The target is the large ribosomal RNA subunit accumulation protein YceD, from Xanthomonadales.

Target sequence: MVSARRSFQGSLPVAAMPRLCEVLASKEGLAQYELDFGRDEYGTAYLDVRVQAPLWLICQRSLEPFVMPVSLESRLGLIRSERDESALPAGYEPLLIGEDDKLSLLDVIEDELLLELPLIPINPDSELPEEVTRPPEEQVPADERPKNPFAVLRELKKT

Starting minibinder sequence: GEREEKEKLVNKIMQVAFEKGYPKAEEVGFDIEKDTLYISLEDEDGYSIEINENYKLEILEAILKAIQ

Predicted complex (target, then binder):
């Protein structure tokens, strides 16, 4: 049946996804989801997943938490055997189902979100921690010798 | 109609189960063979129920009220 489909939408607290929370800086946030089940012309069952979620990550450059907005869309082809993966149409991702023919929708949403996370999160607006930069020795004003006691002492010793 | 009302109720039940894990929502899923949404909930006494959209409207309403 080509035109038959089931459509579900709503929100899911990030805190309700425990595997995702293990790699996040905070459980805060609400994921918005849309799930659409269908079968294509050749009888292939699919699940279209759309998720939008603000995910808290730790920037690996600055070591500060930041929000990464995730927006994903995937078509999952439902298969019963890994051998069937090669028969999926282009653009379908495989989703292997068990013998009971049941899917955990929470697990699917969580898996898709986990796949969107970068291995090394970087906040594009981040800066290095101030202590890593070289501001103390470069805080010498153009008009004066530095107010840093070490700089004054070093000048005296070099004489 | 009644079908549209059932779809709204099933969606709401799924939403509450996601948010609350009531009281130990074991699984919210889809039965591919039957094209049926199911929600498997376990109460505090260990009794489980499976909710699907073929239930009568009043049963779905009662389930929603019971899980809040």
């Amino acid at each position: 049946m080509v035109s038959a489909r089931r459509s579900f939408q709503g929100s899911l607290p990030v805190a309700a996804m425990p595997r995702l929370c293990e790699v996040l800086a905070s459980k805060e946030g609400l994921a918005q989801y849309e799930l659409d089940f269908g079968r294509d012309e050749y009888g292939t069952a699919y699940l279209d997943v759309r998720v939008q979620a603000p995910l808290w990550l730790i920037c690996q450059r600055s070591l500060e938490p930041f929000v990464m907005p995730v927006s994903l869309e995937s078509r999952l082809g439902l298969i019963r055997s890994e051998r069937d993966e090669s028969a999926l149409p282009a653009g379908y991702e495989p989703l292997l189902i068990g013998e009971d023919d049941k899917l955990s929708l929470l697990d699917v949403i969580e898996d898709e979100l986990l796949l969107e996370l970068p291995l090394i999160p970087i906040n594009p607006d981040s800066e290095l921690p101030e202590e890593v930069t070289r501001p103390p020795e470069e805080q010498v004003p153009a008009d004066e010798r530095p107010k840093n006691p070490f700089a004054v002492l070093r000048e005296l010793k070099k004489t | 109609g009644e079908r549209e009302e059932k779809e709204k109720l099933v969606n709401k039940i799924m939403q509450v189960a996601f948010e609350k894990g009531y009281p130990k929502a074991e699984e919210v899923g889809f039965d591919i063979e039957k094209d049926t949404l199911y929600i498997s909930l376990e109460d505090e006494d260990g009794y489980s129920i499976e909710i699907n959209e073929n239930y009568k409207l009043e049963i779905l309403e009662a389930i929603l009220k019971a899980i809040q």

All structures and binding outcomes here are computed predictions, and none has been measured.

## Mutant 1: V28I

V28I scores about level with the starting design, which remains the template, the best design so far. In the binder's first strand, valine and isoleucine make the same backbone hydrogen bond to target Leu105, and the extra methyl group finds no new packing.

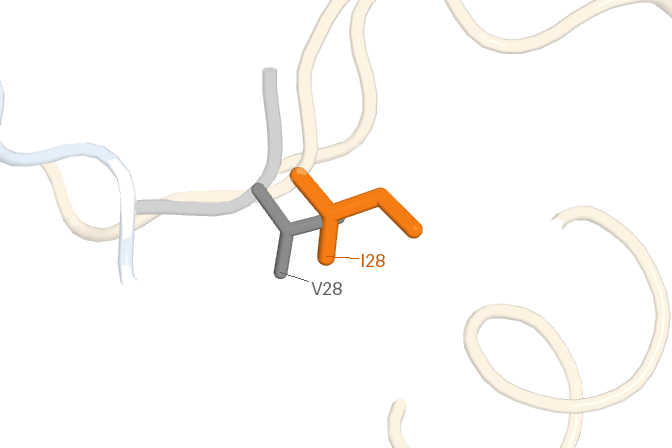
V28I, with the old side chain gray and the new one orange; target residues, otherwise blue, are too distant to appear. Here and below, any dashes link polar atoms that lie close in one sampled model; the text goes by what most predictions agree on, which may be fewer bonds.

## Mutant 2: I32M

I32M is predicted to bind worse. From a binder loop, Ile32 rests against target Leu78, Ile97, Asp101 and Leu103, and the mutant cannot be placed reliably. Methionine is also hydrophobic, so its longer, more flexible shape may be the difficulty.

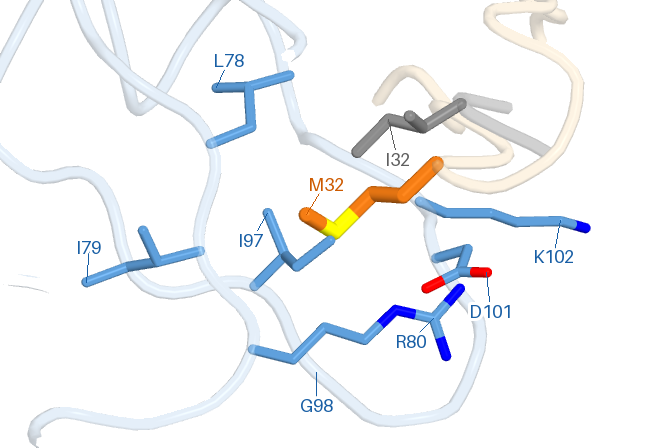
I32M overlaid on the template's pose, near target Leu78, Ile97 and Asp101.

## Mutant 3: E27I, E33D, E53K

Together, E27I, E33D and E53K come out behind in the prediction. The template's Glu27 touches target Ser104, while its loop residues Glu33 and Glu53 form salt bridges with target Arg80 and Arg6, respectively. A lysine facing Arg6 could be repelled, but the mutant's placement is uncertain and no swap is isolated.

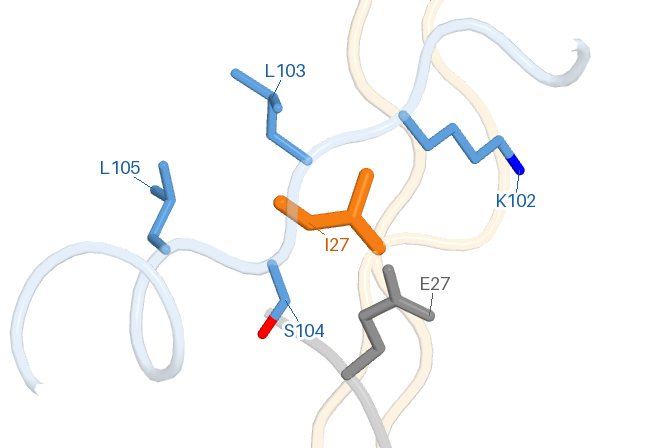
E27I overlaid on the template's pose, beside target Lys102 through Leu105.

## Mutant 4: F30A

F30A is expected to reduce affinity. Phe30, in the binder's first strand, lies against target Arg6, Phe8 and Phe37, and its backbone hydrogen-bonds to target Leu103. Alanine could keep that bond but cannot replace the ring, which may explain why no dependable binding arrangement emerges.

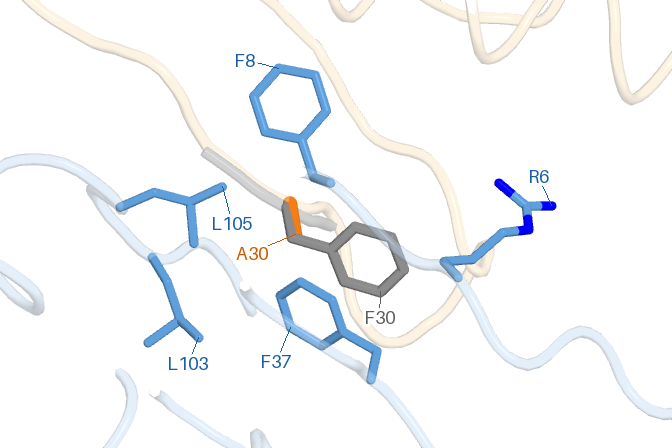
F30A among target Arg6, Phe8, Phe37, Leu103 and Leu105.

## Mutant 5: F30P

F30P scores below the template, with no reliable model of the complex. Proline removes the aromatic ring and also lacks a backbone amide hydrogen, so it probably disturbs strand pairing with target Leu103 as well as packing.

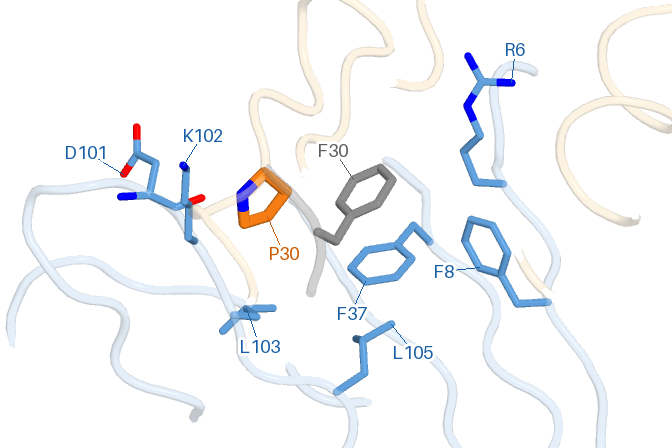
F30P overlaid on the template's pose, near target Phe8, Phe37 and Leu103.

## Mutant 6: E50D

E50D leaves predicted binding essentially unchanged and is not kept. Shortening this side chain in the binder's third strand breaks its salt bridge to target Lys102, and binder Gln15 loses some contact with target Ser11. The bridge therefore appears dispensable.

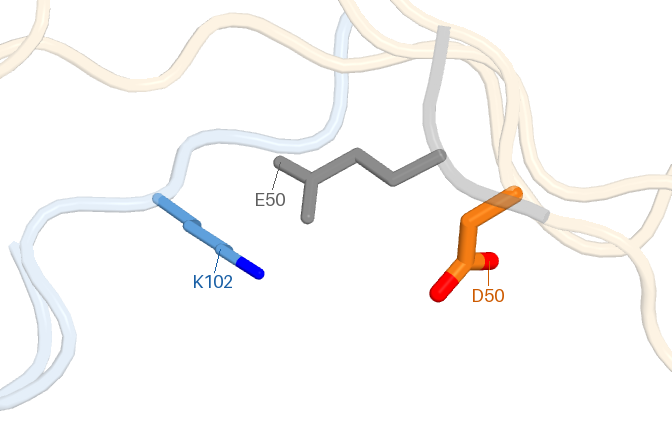
E50D beside target Lys102.

## Mutant 7: E19Y, D31W, E53D

Combining E19Y, D31W and E53D is predicted to diminish binding. In the template, Glu19 only grazes target Ser11 and Pro13, Asp31 leans on target Lys102, and Glu53 pairs with target Arg6. Tryptophan might crowd the paired strands, or aspartate fall short of Arg6, but the mutant's structure is too uncertain to tell.

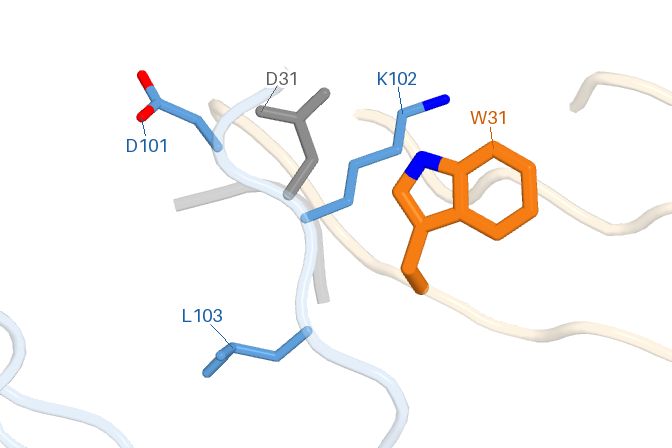
D31W overlaid on the template's pose, alongside target Asp101, Lys102 and Leu103.

## Mutant 8: F18L, I32K, D35Y

With F18L, I32K and D35Y, the design is predicted to bind worse and has no settled placement. The swaps remove a ring from target Leu12, Tyr33 and Leu106, bring a charge toward target Ile97 and Leu103, and enlarge a residue whose backbone bonds to target Arg6. Any of these could contribute.

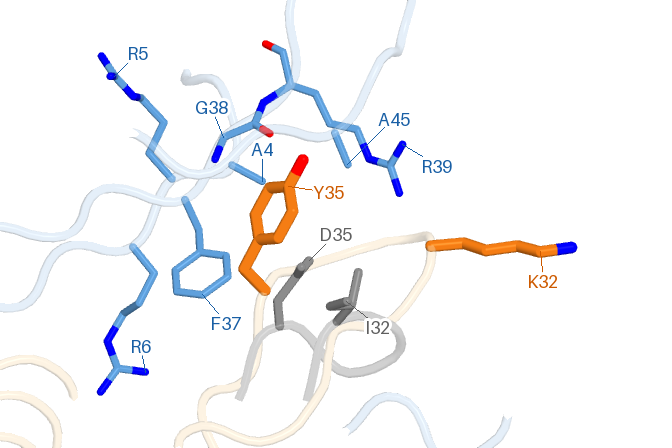
D35Y and I32K, with target residues including Arg5, Arg6 and Phe37.

## Mutant 9: F30E

The prediction puts F30E behind the template and cannot position it with confidence. Burying a carboxylate beside target Phe8 and Phe37 is likely to be costly. Together with alanine and proline, this result suggests that the site needs the large hydrophobic ring.

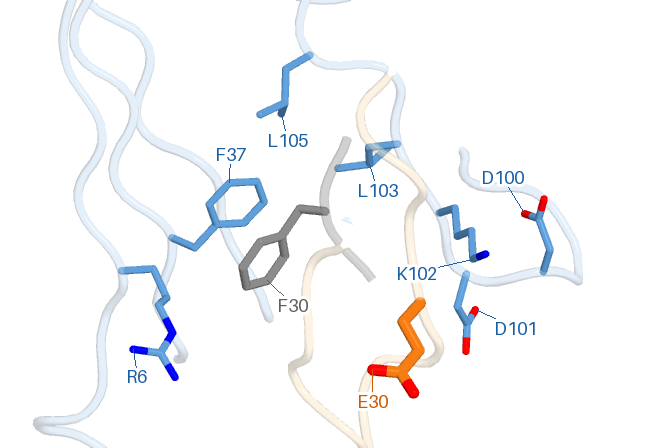
F30E overlaid on the template's pose, near target Arg6, Phe37 and Leu103.

## Mutant 10: N11E, Q15E, G29A

N11E, Q15E and G29A are jointly expected to reduce affinity. On the binder's first helix, Asn11 touches target Phe8 and Gln15 hydrogen-bonds to target Ser11, while binder Gly29 skims target Leu103 through Leu105. The added charges or methyl group may fit poorly, though no trustworthy complex is available to distinguish them.

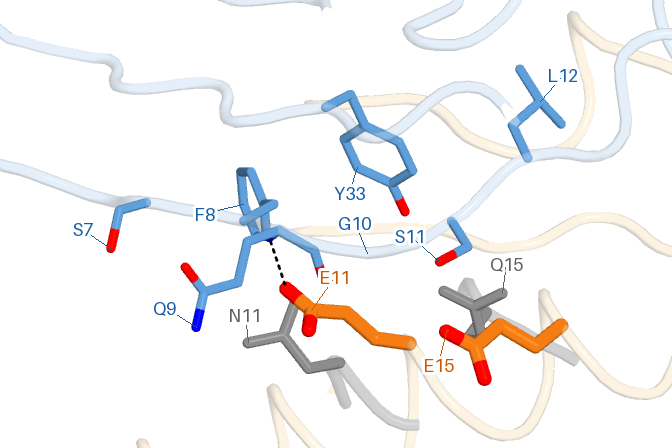
N11E and Q15E near target Phe8, Ser11 and Tyr33.

## Mutant 11: Q15T, E19V, D31H

The mutant carrying Q15T, E19V and D31H scores below the template. Its contacts are unresolved, but the swaps alter the binder residues that meet target Ser11 and Lys102. Threonine and valine also branch at the beta carbon, which could destabilize the binder's first helix.

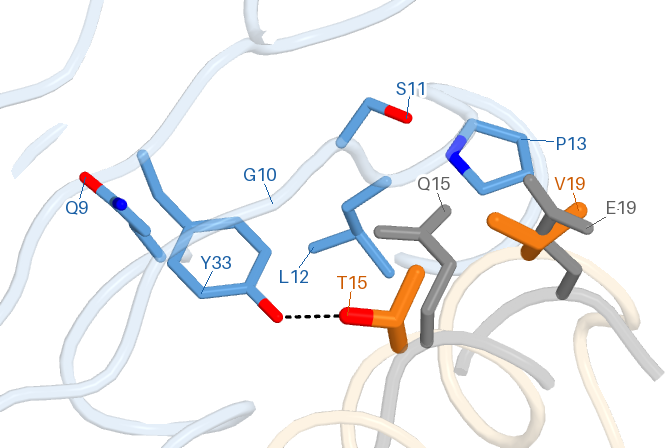
Q15T and E19V near target Ser11, Pro13 and Tyr33.

## Mutant 12: E7Q, F18V, I32E

E7Q, F18V and I32E together are predicted to diminish binding, and the bound arrangement is unclear. The binder gives up the charge that pairs with target Arg6, loses its ring against target Leu12 and Leu106, and brings an acid toward target Asp101. Each is a plausible cost.

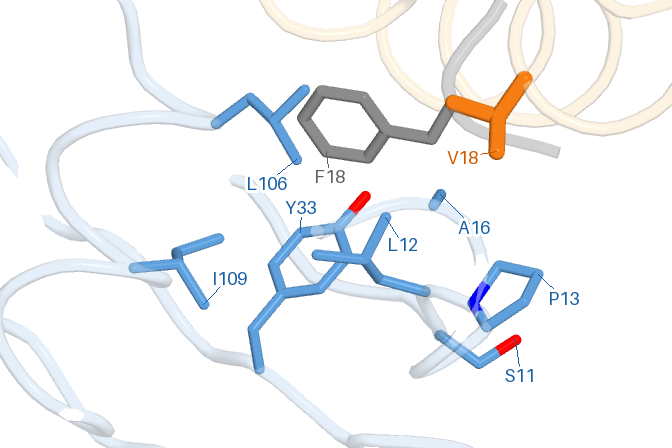
F18V overlaid on the template's pose, near target Leu12, Tyr33 and Leu106.

## Mutant 13: V28W

V28W is predicted to bind far better and becomes the template. Where valine offered only a backbone bond to target Leu105, Trp28 also nestles among target Tyr33, Leu35, Leu105, Leu106 and Ile109, and adds a backbone bond to Leu106. The broad indole ring seems to fill a hydrophobic pocket that neither valine nor isoleucine reaches.

Other contacts shift around it. Binder Phe18 trades target Tyr33 for Ala16, binder Phe30 gains target Leu105, and binder Ile32 leaves target Leu78.

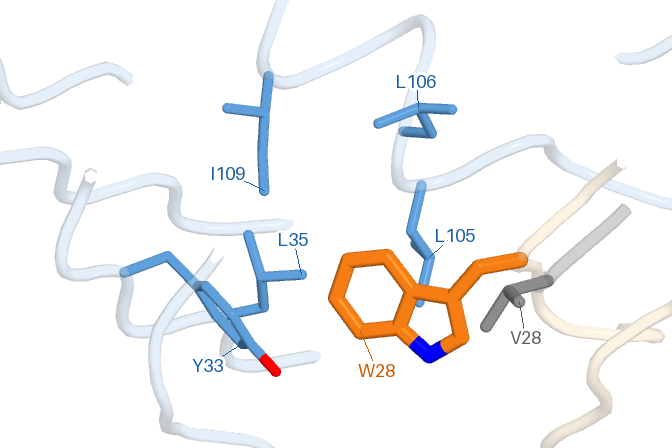
V28W among target Tyr33, Leu35, Leu105, Leu106 and Ile109.

## Mutant 14: W28F, L37V, E61K

W28F, L37V and E61K come out behind the new template in the prediction. Binder Phe28 keeps the backbone bonds and still touches target Tyr33 and Leu105, but loses packing with Leu35, Leu106 and Ile109. Binder Val37 still meets target Phe8, and position 61 has no lasting target contact either way. The smaller ring is thus the likeliest cause, although it is not tested alone.

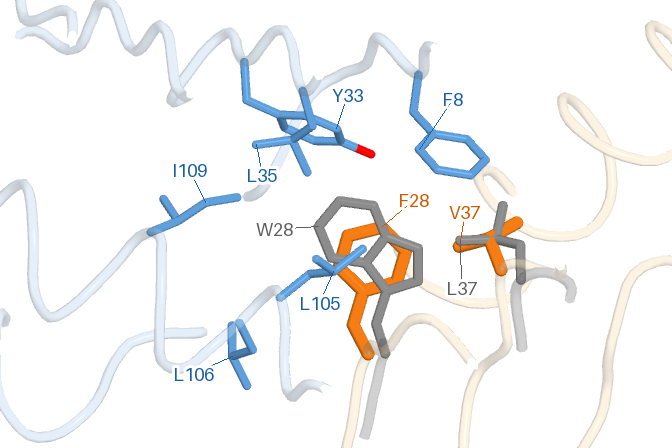
W28F and L37V, with target residues including Phe8, Tyr33, Leu35 and Ile109.

## Mutant 15: Q15V

Q15V makes little difference to predicted affinity, so Gln15 stays. In this template the glutamine only brushes the target, whereas valine sits against target Ser11 and Pro13. That gain may be offset as binder Met14 loses target Tyr33 and binder Phe18 cedes target Leu12 to binder Trp28.

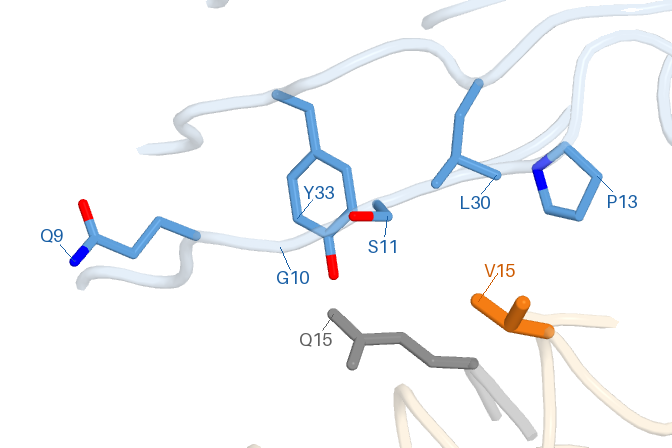
Q15V near target Ser11, Pro13 and Tyr33.

## Mutant 16: G29E

G29E is expected to reduce affinity. The glutamate gains contact with target Lys102 and Leu103, but target Leu106 loses both its backbone bond to binder Trp28 and its packing with binder Phe18. A side chain here may push the paired strands out of their preferred fit, which would also be consistent with the earlier mutant containing G29A.

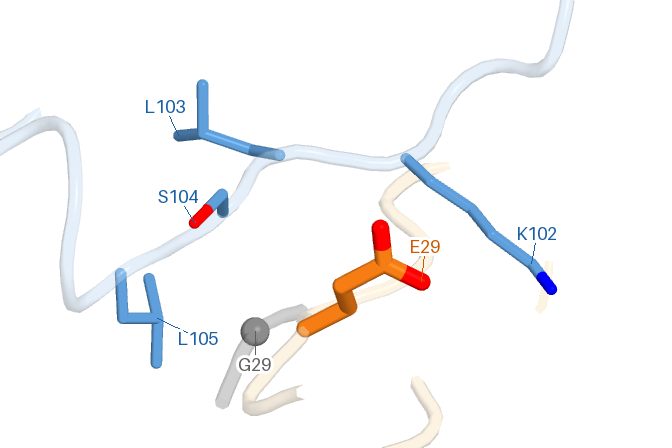
G29E beside target Lys102 through Leu105.

## Mutant 17: E7L, I32L, S48E

E7L, I32L and S48E are predicted to boost binding, and all three enter the template. Binder Leu7 gives up the salt bridge to target Arg6 but stays against Phe8. Binder Leu32 exchanges target Val2 for Phe37 while keeping Met1, Ile97 and the backbone bond to Asp101. Position 48 makes no consistent target contact before or after.

Elsewhere, binder Asp35 gains packing and a hydrogen bond with target Val2, while binder Trp28 loses its backbone bond to target Leu106 and binder Phe30 leaves target Phe8. The leucines may suit their hydrophobic neighbors better, but no single swap can take the credit.

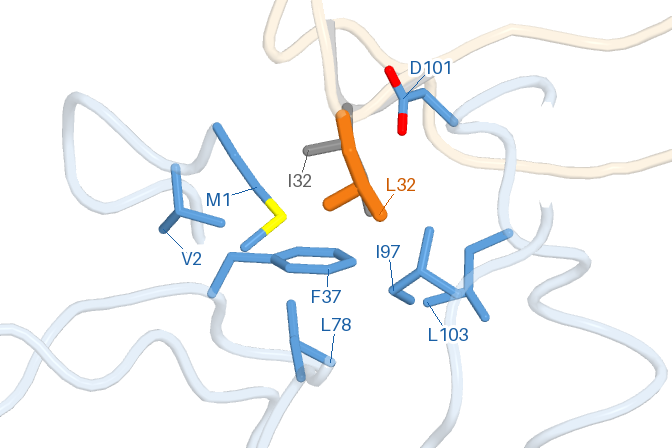
I32L near target Met1, Phe37, Ile97 and Asp101.

## Mutant 18: F18V

F18V scores far below the template. From the binder's first helix, Phe18 spans target Leu12, Pro13, Ala16 and Leu106, whereas valine reaches only Pro13. Made alone, this swap suggests that covering the hydrophobic patch takes a large side chain.

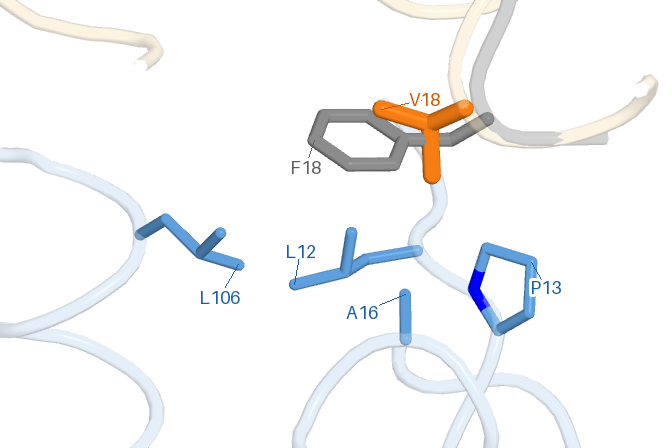
F18V among target Leu12, Pro13, Ala16 and Leu106.

## What the predictions favor

The best design carries E7L, V28W, I32L and S48E. It is predicted to bind far better than the start, with a confidently modelled interface.

Final sequence: GEREEKLKLVNKIMQVAFEKGYPKAEEWGFDLEKDTLYISLEDEDGYEIEINENYKLEILEAILKAIQ

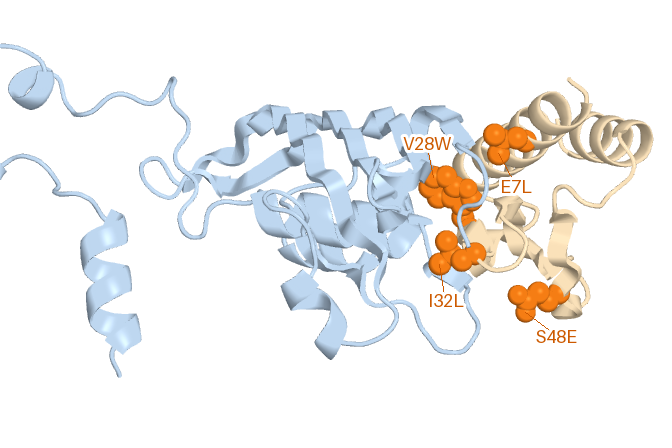
The final complex, with the target pale blue, the binder pale orange and the side chains changed from the start as orange spheres.

The predictions favor a binder that pairs its backbone at positions 28, 30 and 32 with target Leu105, Leu103 and Asp101, and anchors that pairing with large hydrophobic side chains. Tryptophan at 28 gives the clearest gain, reaching target Leu35 and Ile109. Phenylalanine is preferred at 30, against target Phe37, and at 18, over target Leu12 and Leu106. Position 32 suits leucine or isoleucine.

Some polar contacts look more negotiable: binder position 15 tolerates valine, and the salt bridge from position 50 can go. The changes to avoid are smaller side chains at 18, 28 or 30, proline or glutamate at 30, glutamate in place of Gly29, and methionine or, less certainly, a charge at 32.